Scientist: The target is a BppU N-terminal domain-containing protein from Bacillales: MTARNQNFVMYAGDTVEIEVPVANTDLTGVTIKWAMKRSVKGDNTLYRETPSGIEITDAAAGIFMIKLESIDTKDLIGSFYHEAELMDAIGNVSTIMTGTITIKPSGV

The starting nanobody, numbered sequentially along its chain, is: QVQLQESGGGLVQAGGSLRLSCAASGTNLSNYDMGWYRQAPGKERELVAGISRGGDTEYADSVKGRFTISRDNAKNTVYLQMNSLKPEDTAVYYCAVLSRINGKLGGSGGYWGQGTQVTVSS

Predicted starting complex, target first:
Amino acid sequence: MTARNQNFVMYAGDTVEIEVPVANTDLTGVTIKWAMKRSVKGDNTLYRETPSGIEITDAAAGIFMIKLESIDTKDLIGSFYHEAELMDAIGNVSTIMTGTITIKPSGV
Amino acid sequence: QVQLQESGGGLVQAGGSLRLSCAASGTNLSNYDMGWYRQAPGKERELVAGISRGGDTEYADSVKGRFTISRDNAKNTVYLQMNSLKPEDTAVYYCAVLSRINGKLGGSGGYWGQGTQVTVSS
């Protein structure tokens, strides 16, 4: 199951915690990898992987959190594609979340 | 497969009331924050009401005091009671599973219903 159209707006340089529900997905024992990119096929602009900047907050309900620090986005502006994948204990990989992140300029 | 089905929309005169329902299949809604969005012609989709999995509610200023969101987890259903309807409430209303940003409800939804039309005549 993939949570599509997880679209967020933020200001550059804000500290942000984004909590994402992935219905019907048990996250017990999985690794989650998340990336933000200028385009779907581009290089990663930001990358996170459990437990560093990705926290599984309710494994049975399929809820995880992405933490972005001020330094991660302070020099970024515009629209980015983002996605997350899980890898289970056996090594099966599936995409669990996709969407866009729009970063608006900060005044200071 | 998560499916959300809205119902209860229709044509109503200003000052009237409607109750929207959102029945879910393929998931247990008790695990999730839920909300109602609306989209009027030519406008962006906006969150009008949200309810957390713990029962806390949030409302847009434009509907506060007139709309009430509730959930019945035994029926896997979310409701929007709309009272004192105004012509500006005319829109397609969508049920959605909500994400959070910095603890606040209202991230863009990845799980939407098909919507139900509410038309308020003057």
């Amino acid at each position: 199951m993939t949570a599509r159209n997880q679209n967020f707006v933020m200001y550059a340089g804000d500290t942000v915690e984004i909590e994402v529900p992935v219905a019907n997905t048990d996250l017990t024992g999985v690794t989650i990898k998340w990336a933000m990119k200028r385009s779907v096929k581009g290089d990663n602009t930001l990358y996170r992987e459990t437990p560093s900047g990705i926290e599984i907050t309710d494994a049975a309900a399929g809820i995880f959190m992405i933490k972005l620090e001020s330094i991660d986005t302070k020099d970024l502006i515009g629209s980015f594609y983002h996605e997350a994948e899980l890898m289970d204990a056996i090594g099966n990989v599936s995409t669990i979340m996709t969407g866009t992140i729009t970063i608006k300029p900060s005044g200071v | 497969q998560v499916q959300l089905q809205e119902s209860g929309g229709g044509l109503v005169q200003a000052g009237g009331s409607l109750r929207l329902s959102c029945a879910a299949s393929g998931t247990n809604l008790s695990n999730y924050d839920m909300g109602w969005y609306r989209q009027a012609p030519g406008k962006e989709r906006e969150l009008v009401a949200g309810i957390s999995r713990g029962g806390d509610t949030e409302y847009a200023d434009s509907v506060k005091g007139r709309f009430t969101i509730s959930r019945d987890n035994a029926k896997n259903t979310v409701y929007l009671q709309m009272n004192s309807l105004k012509p500006e409430d005319t829109a397609v209303y969508y049920c959605a599973v909500l994400s959070r940003i910095n603890g606040k409800l209202g991230g863009s939804g990845g799980y939407w219903g098909q919507g139900t039309q509410v038309t308020v005549s003057s």

Colleague: All structures and binding effects here are computed predictions, not laboratory measurements.

Scientist: What does G107D+G110P in the binder's CDR3 do?

Colleague: Predicted affinity rises, and this variant becomes the parent. G110 only grazes the target, whereas proline rests against target A3, Q6 and P21. D107 finds no lasting partner. Proline plausibly adds packing and stiffens the loop, but neither mutation can be credited alone.

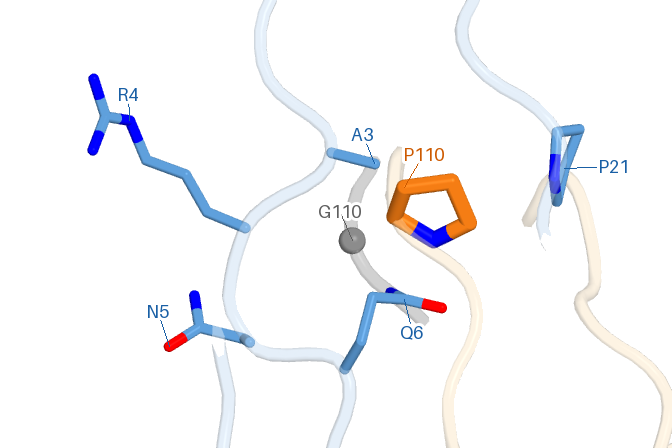
G110P is shown with the old residue gray, the new one orange, and target A3, R4, N5, Q6 and P21 blue. In every panel, a dashed line is a polar contact in that particular model; the description keeps to bonds found in a majority of the models.

Scientist: And V97L+I101R, also in CDR3?

Colleague: Predicted affinity falls sharply. In the parent, V97 touches target P21, and I101 lies against target F8, V16 and I18. The variant cannot be placed reliably. A charge probably suits that hydrophobic patch poorly, though the larger leucine may contribute.

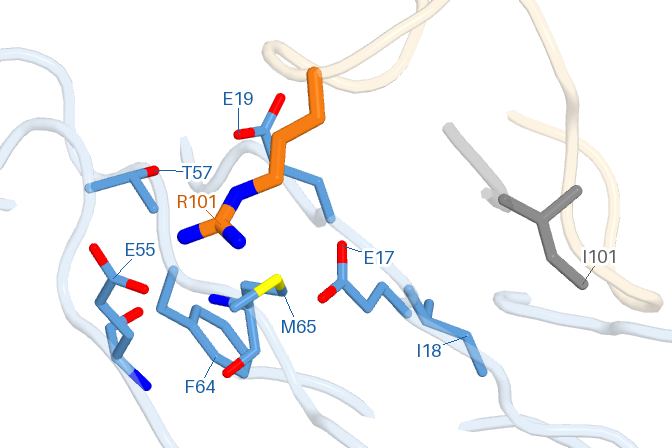
I101R is overlaid on the parent's pose, with target residues including E17, I18, E19 and F64.

Scientist: What about I101Y?

Colleague: It is expected to enhance affinity and is carried forward. Tyrosine keeps the contact with target F8 and V16 and adds a hydrogen bond to the backbone of target V9. A ring with a polar tip seems well matched to hydrophobic side chains beside accessible backbone.

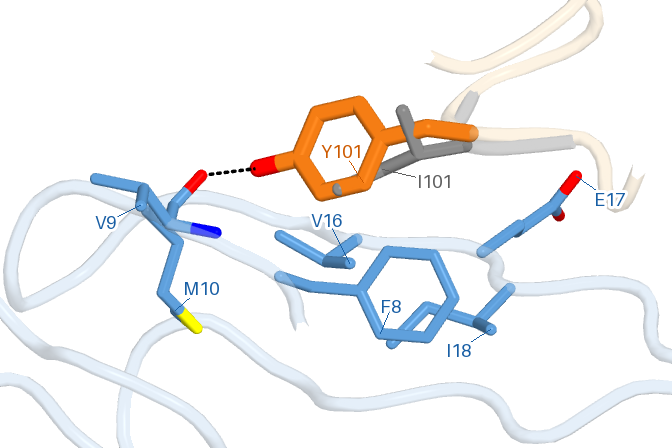
I101Y appears with target F8, V9, M10, V16, E17 and I18.

Scientist: How does G26N+G109P, in CDR1 and CDR3, fare?

Colleague: Predicted affinity is about unchanged, so the parent stays. The glycines' backbone hydrogen bonds, to target N24 and Q6 respectively, give way to glancing contact. Binder S108 gains contacts with target Q6 and N7, which may compensate.

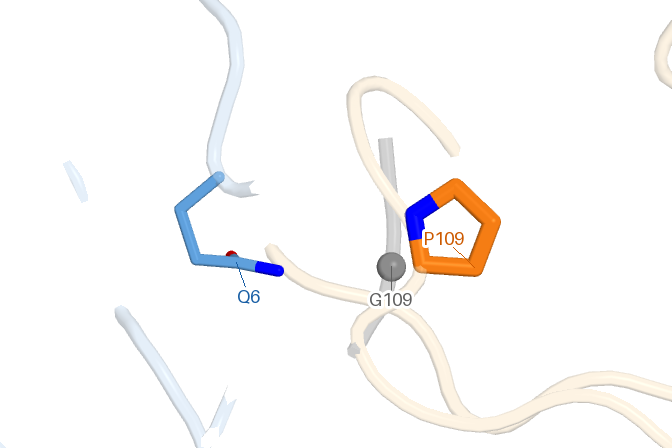
G109P is drawn beside target Q6.

Scientist: And K104R+G109A in CDR3?

Colleague: The pair is predicted to stabilize the complex and joins the parent. Neither lysine nor arginine at 104 holds onto the target. A109 loses glycine's hydrogen bond to target Q6, while neighbouring S108 settles against that residue. These contacts do not readily explain the gain.

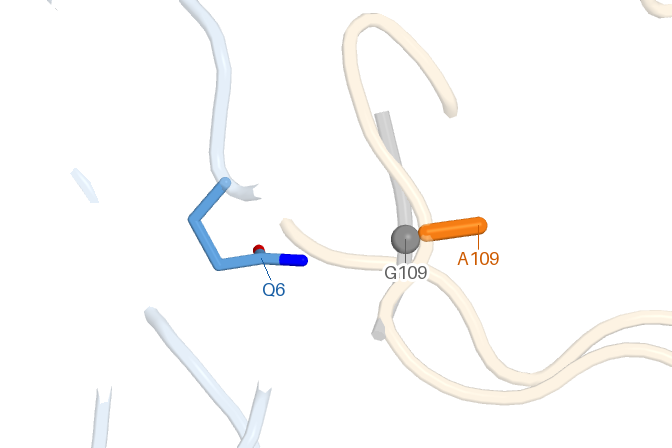
G109A is drawn beside target Q6.

Scientist: What happens with S99I+D107G in that loop?

Colleague: Predicted affinity falls. Isoleucine lies against target Q6, F8 and V20 but cannot make serine's hydrogen bond to Q6. Glycine gives up the packing that D107 has by now acquired with target F8. Either loss could outweigh the added hydrophobic contact.

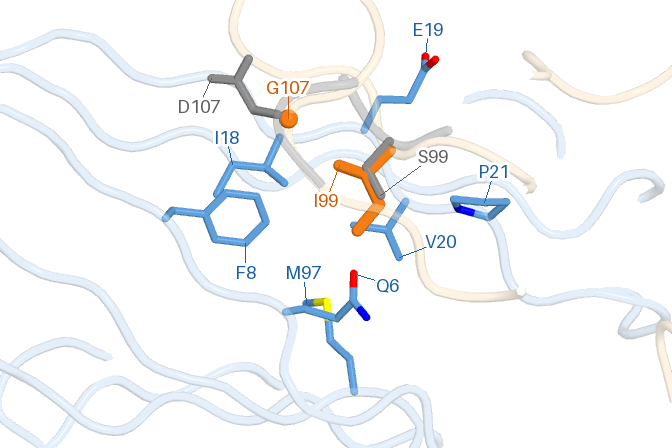
S99I+D107G appears with target residues including Q6, F8 and V20.

Scientist: What does S108Y in CDR3 do alone?

Colleague: It is expected to reduce affinity greatly. Serine hydrogen-bonds to the target backbone at N5 and N7 and sits against Q6 and F8. Tyrosine shifts along the target, bonding to N7 and V9, while binder S99 loses target F8 and binder Y101 loses target M10. The ring may be crowding its neighbours.

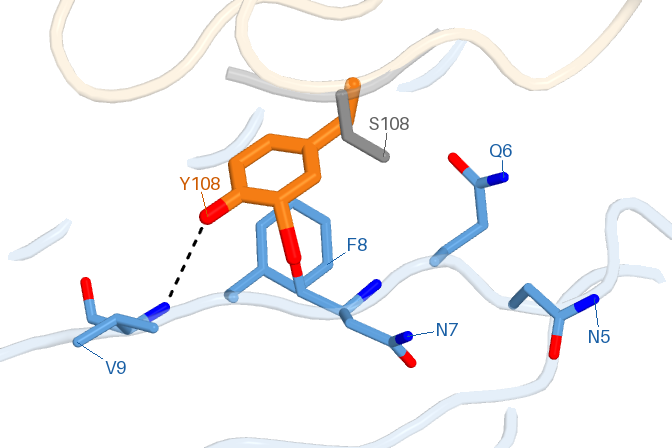
S108Y is shown with target N5 through V9.

Scientist: And L98G+Y111E, at the two ends of CDR3?

Colleague: They are predicted to destabilize the complex severely. Position 98 only brushes target P21 either way. Y111 lies against target M1 and A23 and hydrogen-bonds to their backbones, and glutamate keeps none of this. That loss is a likely cause, although glycine could also loosen the loop.

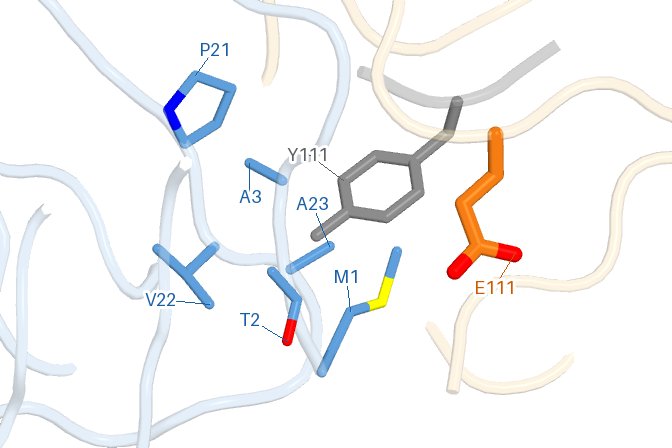
Y111E appears with target M1 through A3 and P21 through A23.

Scientist: How about R53F+D107L, in CDR2 and CDR3?

Colleague: Predicted affinity drops steeply. Phenylalanine cannot replace the salt bridge from R53 to target E19, and leucine slips off target F8, merely skimming N7. Neither hydrophobic side chain finds new packing, and the missing charge pair may matter most.

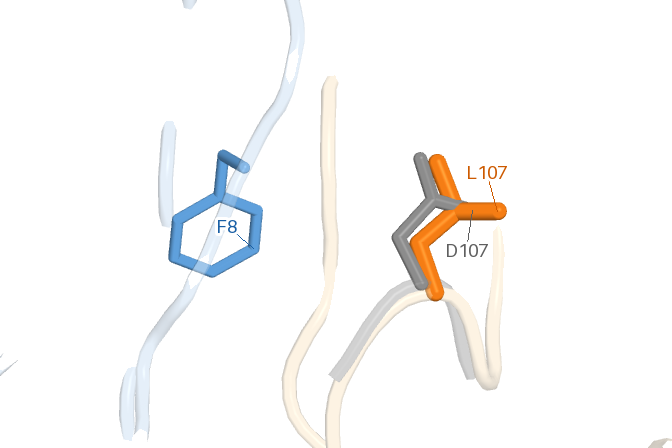
D107L is drawn with target F8.

Scientist: What about Y111R by itself?

Colleague: It is expected to reduce affinity sharply. Arginine makes no persistent contact, so the packing and hydrogen bonds with target M1 and A23 disappear. This isolates position 111 and suggests that a long, charged side chain cannot stand in for the flat ring and hydroxyl.

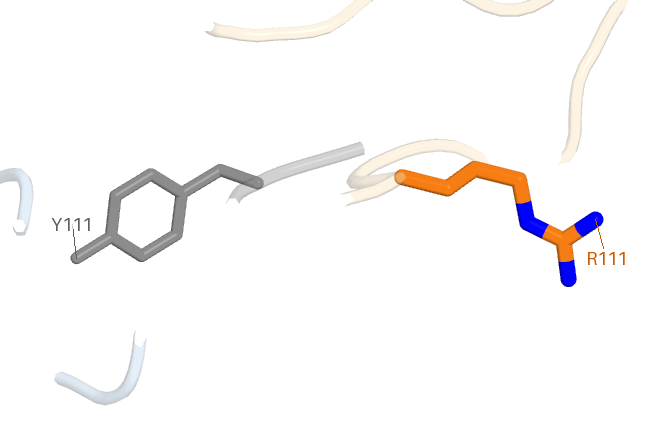
Y111R is shown with the parent overlaid on the new pose and no target residue near enough to draw.

Scientist: And N102R+D107Q in CDR3?

Colleague: Predicted affinity falls. Arginine gains a salt bridge to target D14 and contact with V16, but loses asparagine's side-chain hydrogen bond to the backbone of target E17. Q107 stays against target F8 and bonds to the V9 backbone. The lost bond may count for more than the additions, though the mutations cannot be separated.

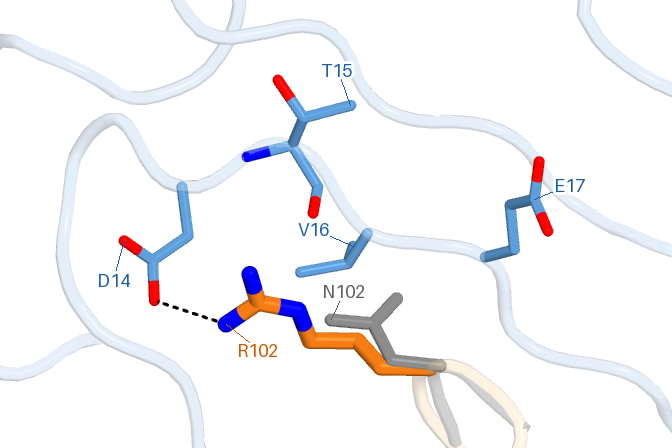
N102R appears with target D14 through E17.

Scientist: What comes of N102M+Y111I?

Colleague: The pair is predicted to destabilize the complex greatly. Neither new side chain can reproduce the hydrogen bonds to target backbone, at T15 and E17 for N102 and at M1 and A23 for Y111. With no dependable pose for the variant, this explanation remains an inference.

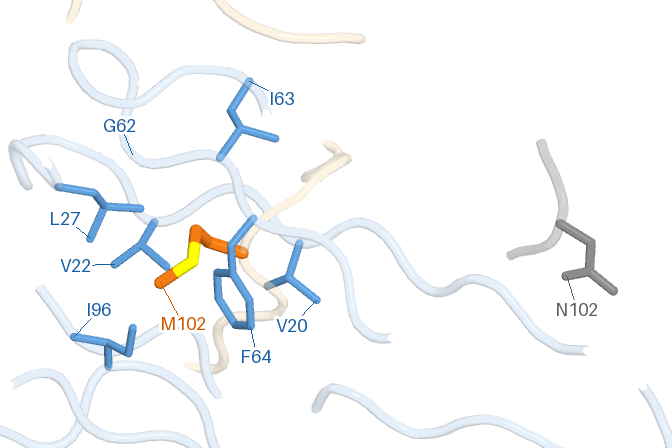
N102M is overlaid on the parent's pose, with target residues including V20, V22 and I63.

Scientist: And P110Y+Y111V?

Colleague: There is a large fall in predicted affinity. Y110 spreads over target M1, A3, P21, V22 and A23 but gives up proline's contact with Q6, while V111 loses hold of the target. Apparently a tyrosine one position earlier does not replace Y111 and its hydrogen bonds.

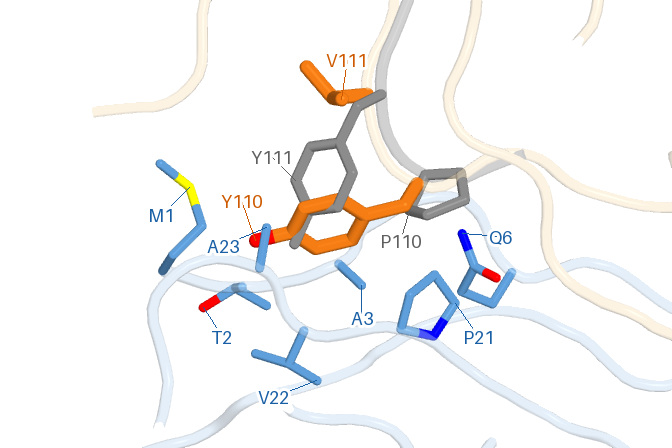
P110Y+Y111V is shown with target residues including M1, A3, Q6, P21 and A23.

Scientist: What does D33A in CDR1 do?

Colleague: It is expected to reduce affinity substantially. D33 sits near target E19, so removing a like charge might look helpful. Yet binder R53 then leaves E19 and pairs with target D58. The aspartate may serve to hold that arginine in position.

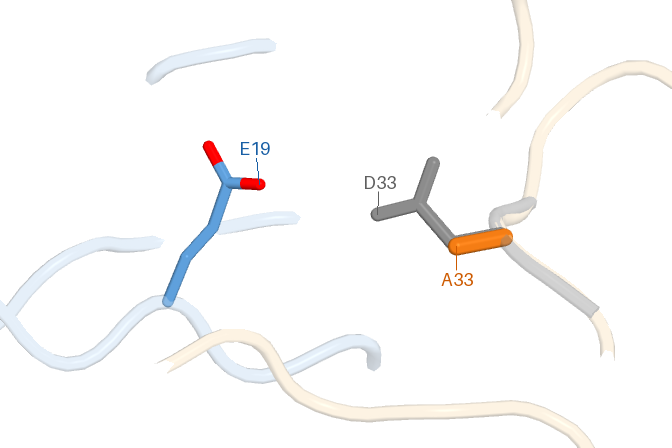
D33A is drawn with target E19.

Scientist: How does R53G+R100H, in CDR2 and CDR3, fare?

Colleague: Predicted affinity falls a long way. Both arginines engage target E19 in the parent, R53 through its salt bridge and R100 through a bond between backbones. The variant's placement is uncertain. Glycine cannot supply the charge, which fits the other variants lacking that bridge, but histidine may share responsibility.

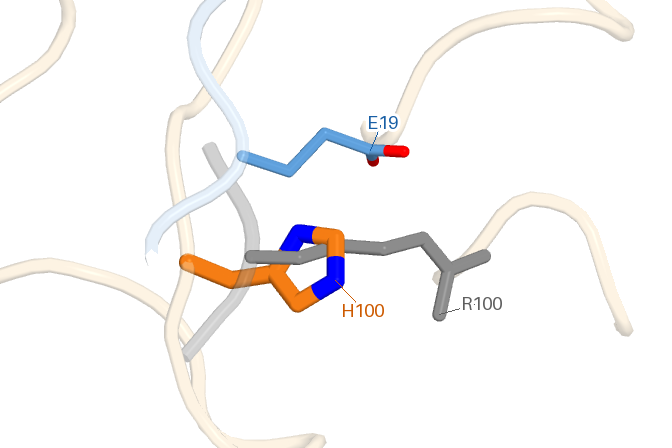
R100H is drawn with target E19.

Scientist: And S99K?

Colleague: It is predicted to destabilize the complex strongly. Serine hydrogen-bonds to target Q6 and touches F8, while lysine yields no trustworthy pose. Together with the isoleucine variant, this suggests a preference for a small polar residue.

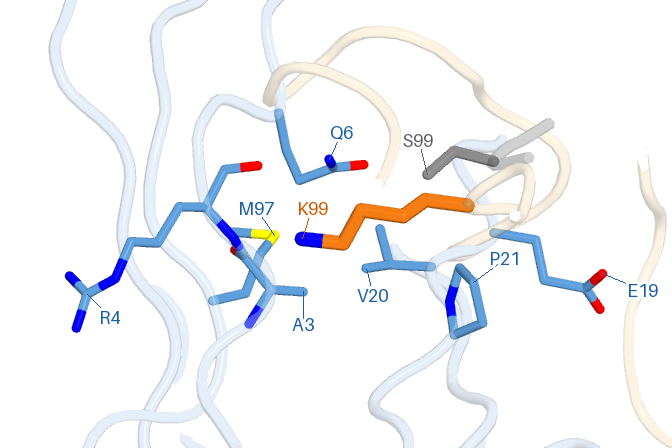
S99K is overlaid on the parent's pose, with target residues including Q6, V20 and P21.

Scientist: What about N102L alone?

Colleague: Predicted affinity falls sharply, and the variant's contacts cannot be read reliably. Leucine is close to asparagine in size but lacks the amide that bonds to the backbone of target T15 and E17. Those bonds probably matter, consistent with the milder loss in the arginine variant, which retains the T15 bond.

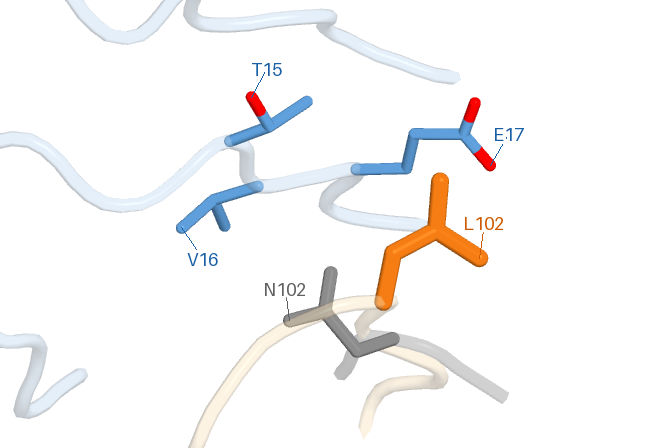
N102L appears with target T15, V16 and E17.

Scientist: And Y101I+P110A?

Colleague: This pair is expected to reduce affinity. Isoleucine still covers target F8, V16 and I18 but misses M10, which tyrosine reaches in the parent. Alanine keeps target P21 but loses A3 and Q6. Thinner packing at either site could explain the result.

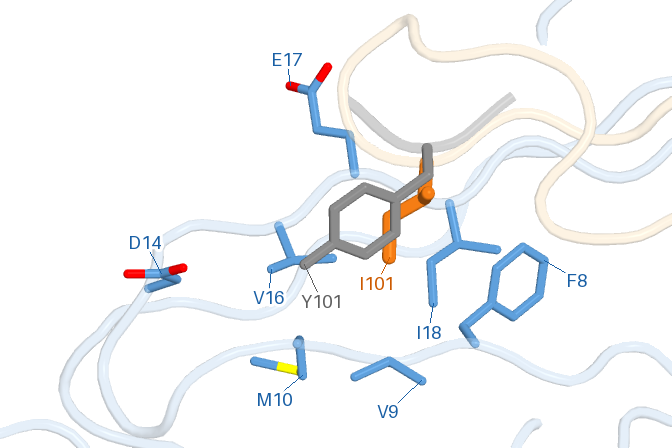
Y101I is shown with target residues including F8, M10, V16 and I18.

Scientist: Which design is best overall?

Colleague: It is the parent carrying I101Y+K104R+G107D+G109A+G110P, with predicted affinity far above that of the starting nanobody: QVQLQESGGGLVQAGGSLRLSCAASGTNLSNYDMGWYRQAPGKERELVAGISRGGDTEYADSVKGRFTISRDNAKNTVYLQMNSLKPEDTAVYYCAVLSRYNGRLGDSAPYWGQGTQVTVSS

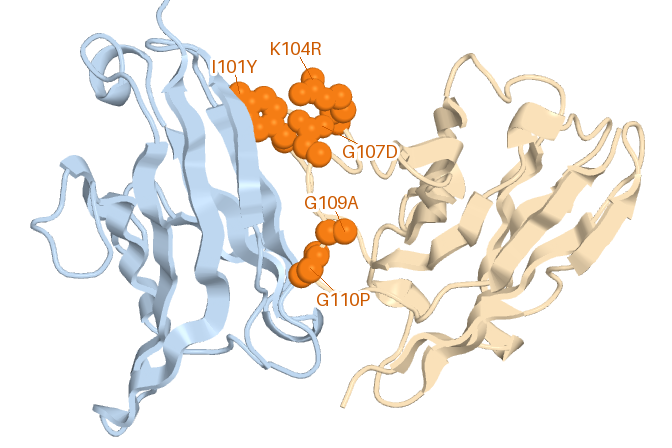
The whole complex shows the target in pale blue and the binder in pale orange, with side chains that differ from the start as orange spheres.

Scientist: So what does this target want from a binder?

Colleague: The predictions favor a CDR3 that pairs its backbone with the target strand at E17 and E19 and covers the hydrophobic surface nearby. Tyrosine at binder position 101 suits target F8, M10, V16 and I18, and it is the only gain traced to a single mutation. Asparagine at 102 and tyrosine at 111 offer hydrogen bonds to target backbone, with the Y111 ring lying against M1 and A23. Small polar serines are favored at 99 and 108, beside target Q6 and F8. Proline appears useful at 110, although that evidence comes only from paired mutations.

Outside CDR3, the predictions favor keeping binder R53 opposite target E19, with binder D33 as its likely support. Binder Y32 covers target P21, A23, A61 and I63, but no variant tests it.

They argue against charge at 101 or 111, bulk at 99 or 108, and purely hydrophobic side chains at 102. They also caution against removing an apparent charge repulsion without considering its neighbours, or adding contacts at the cost of well-placed hydrogen bonds.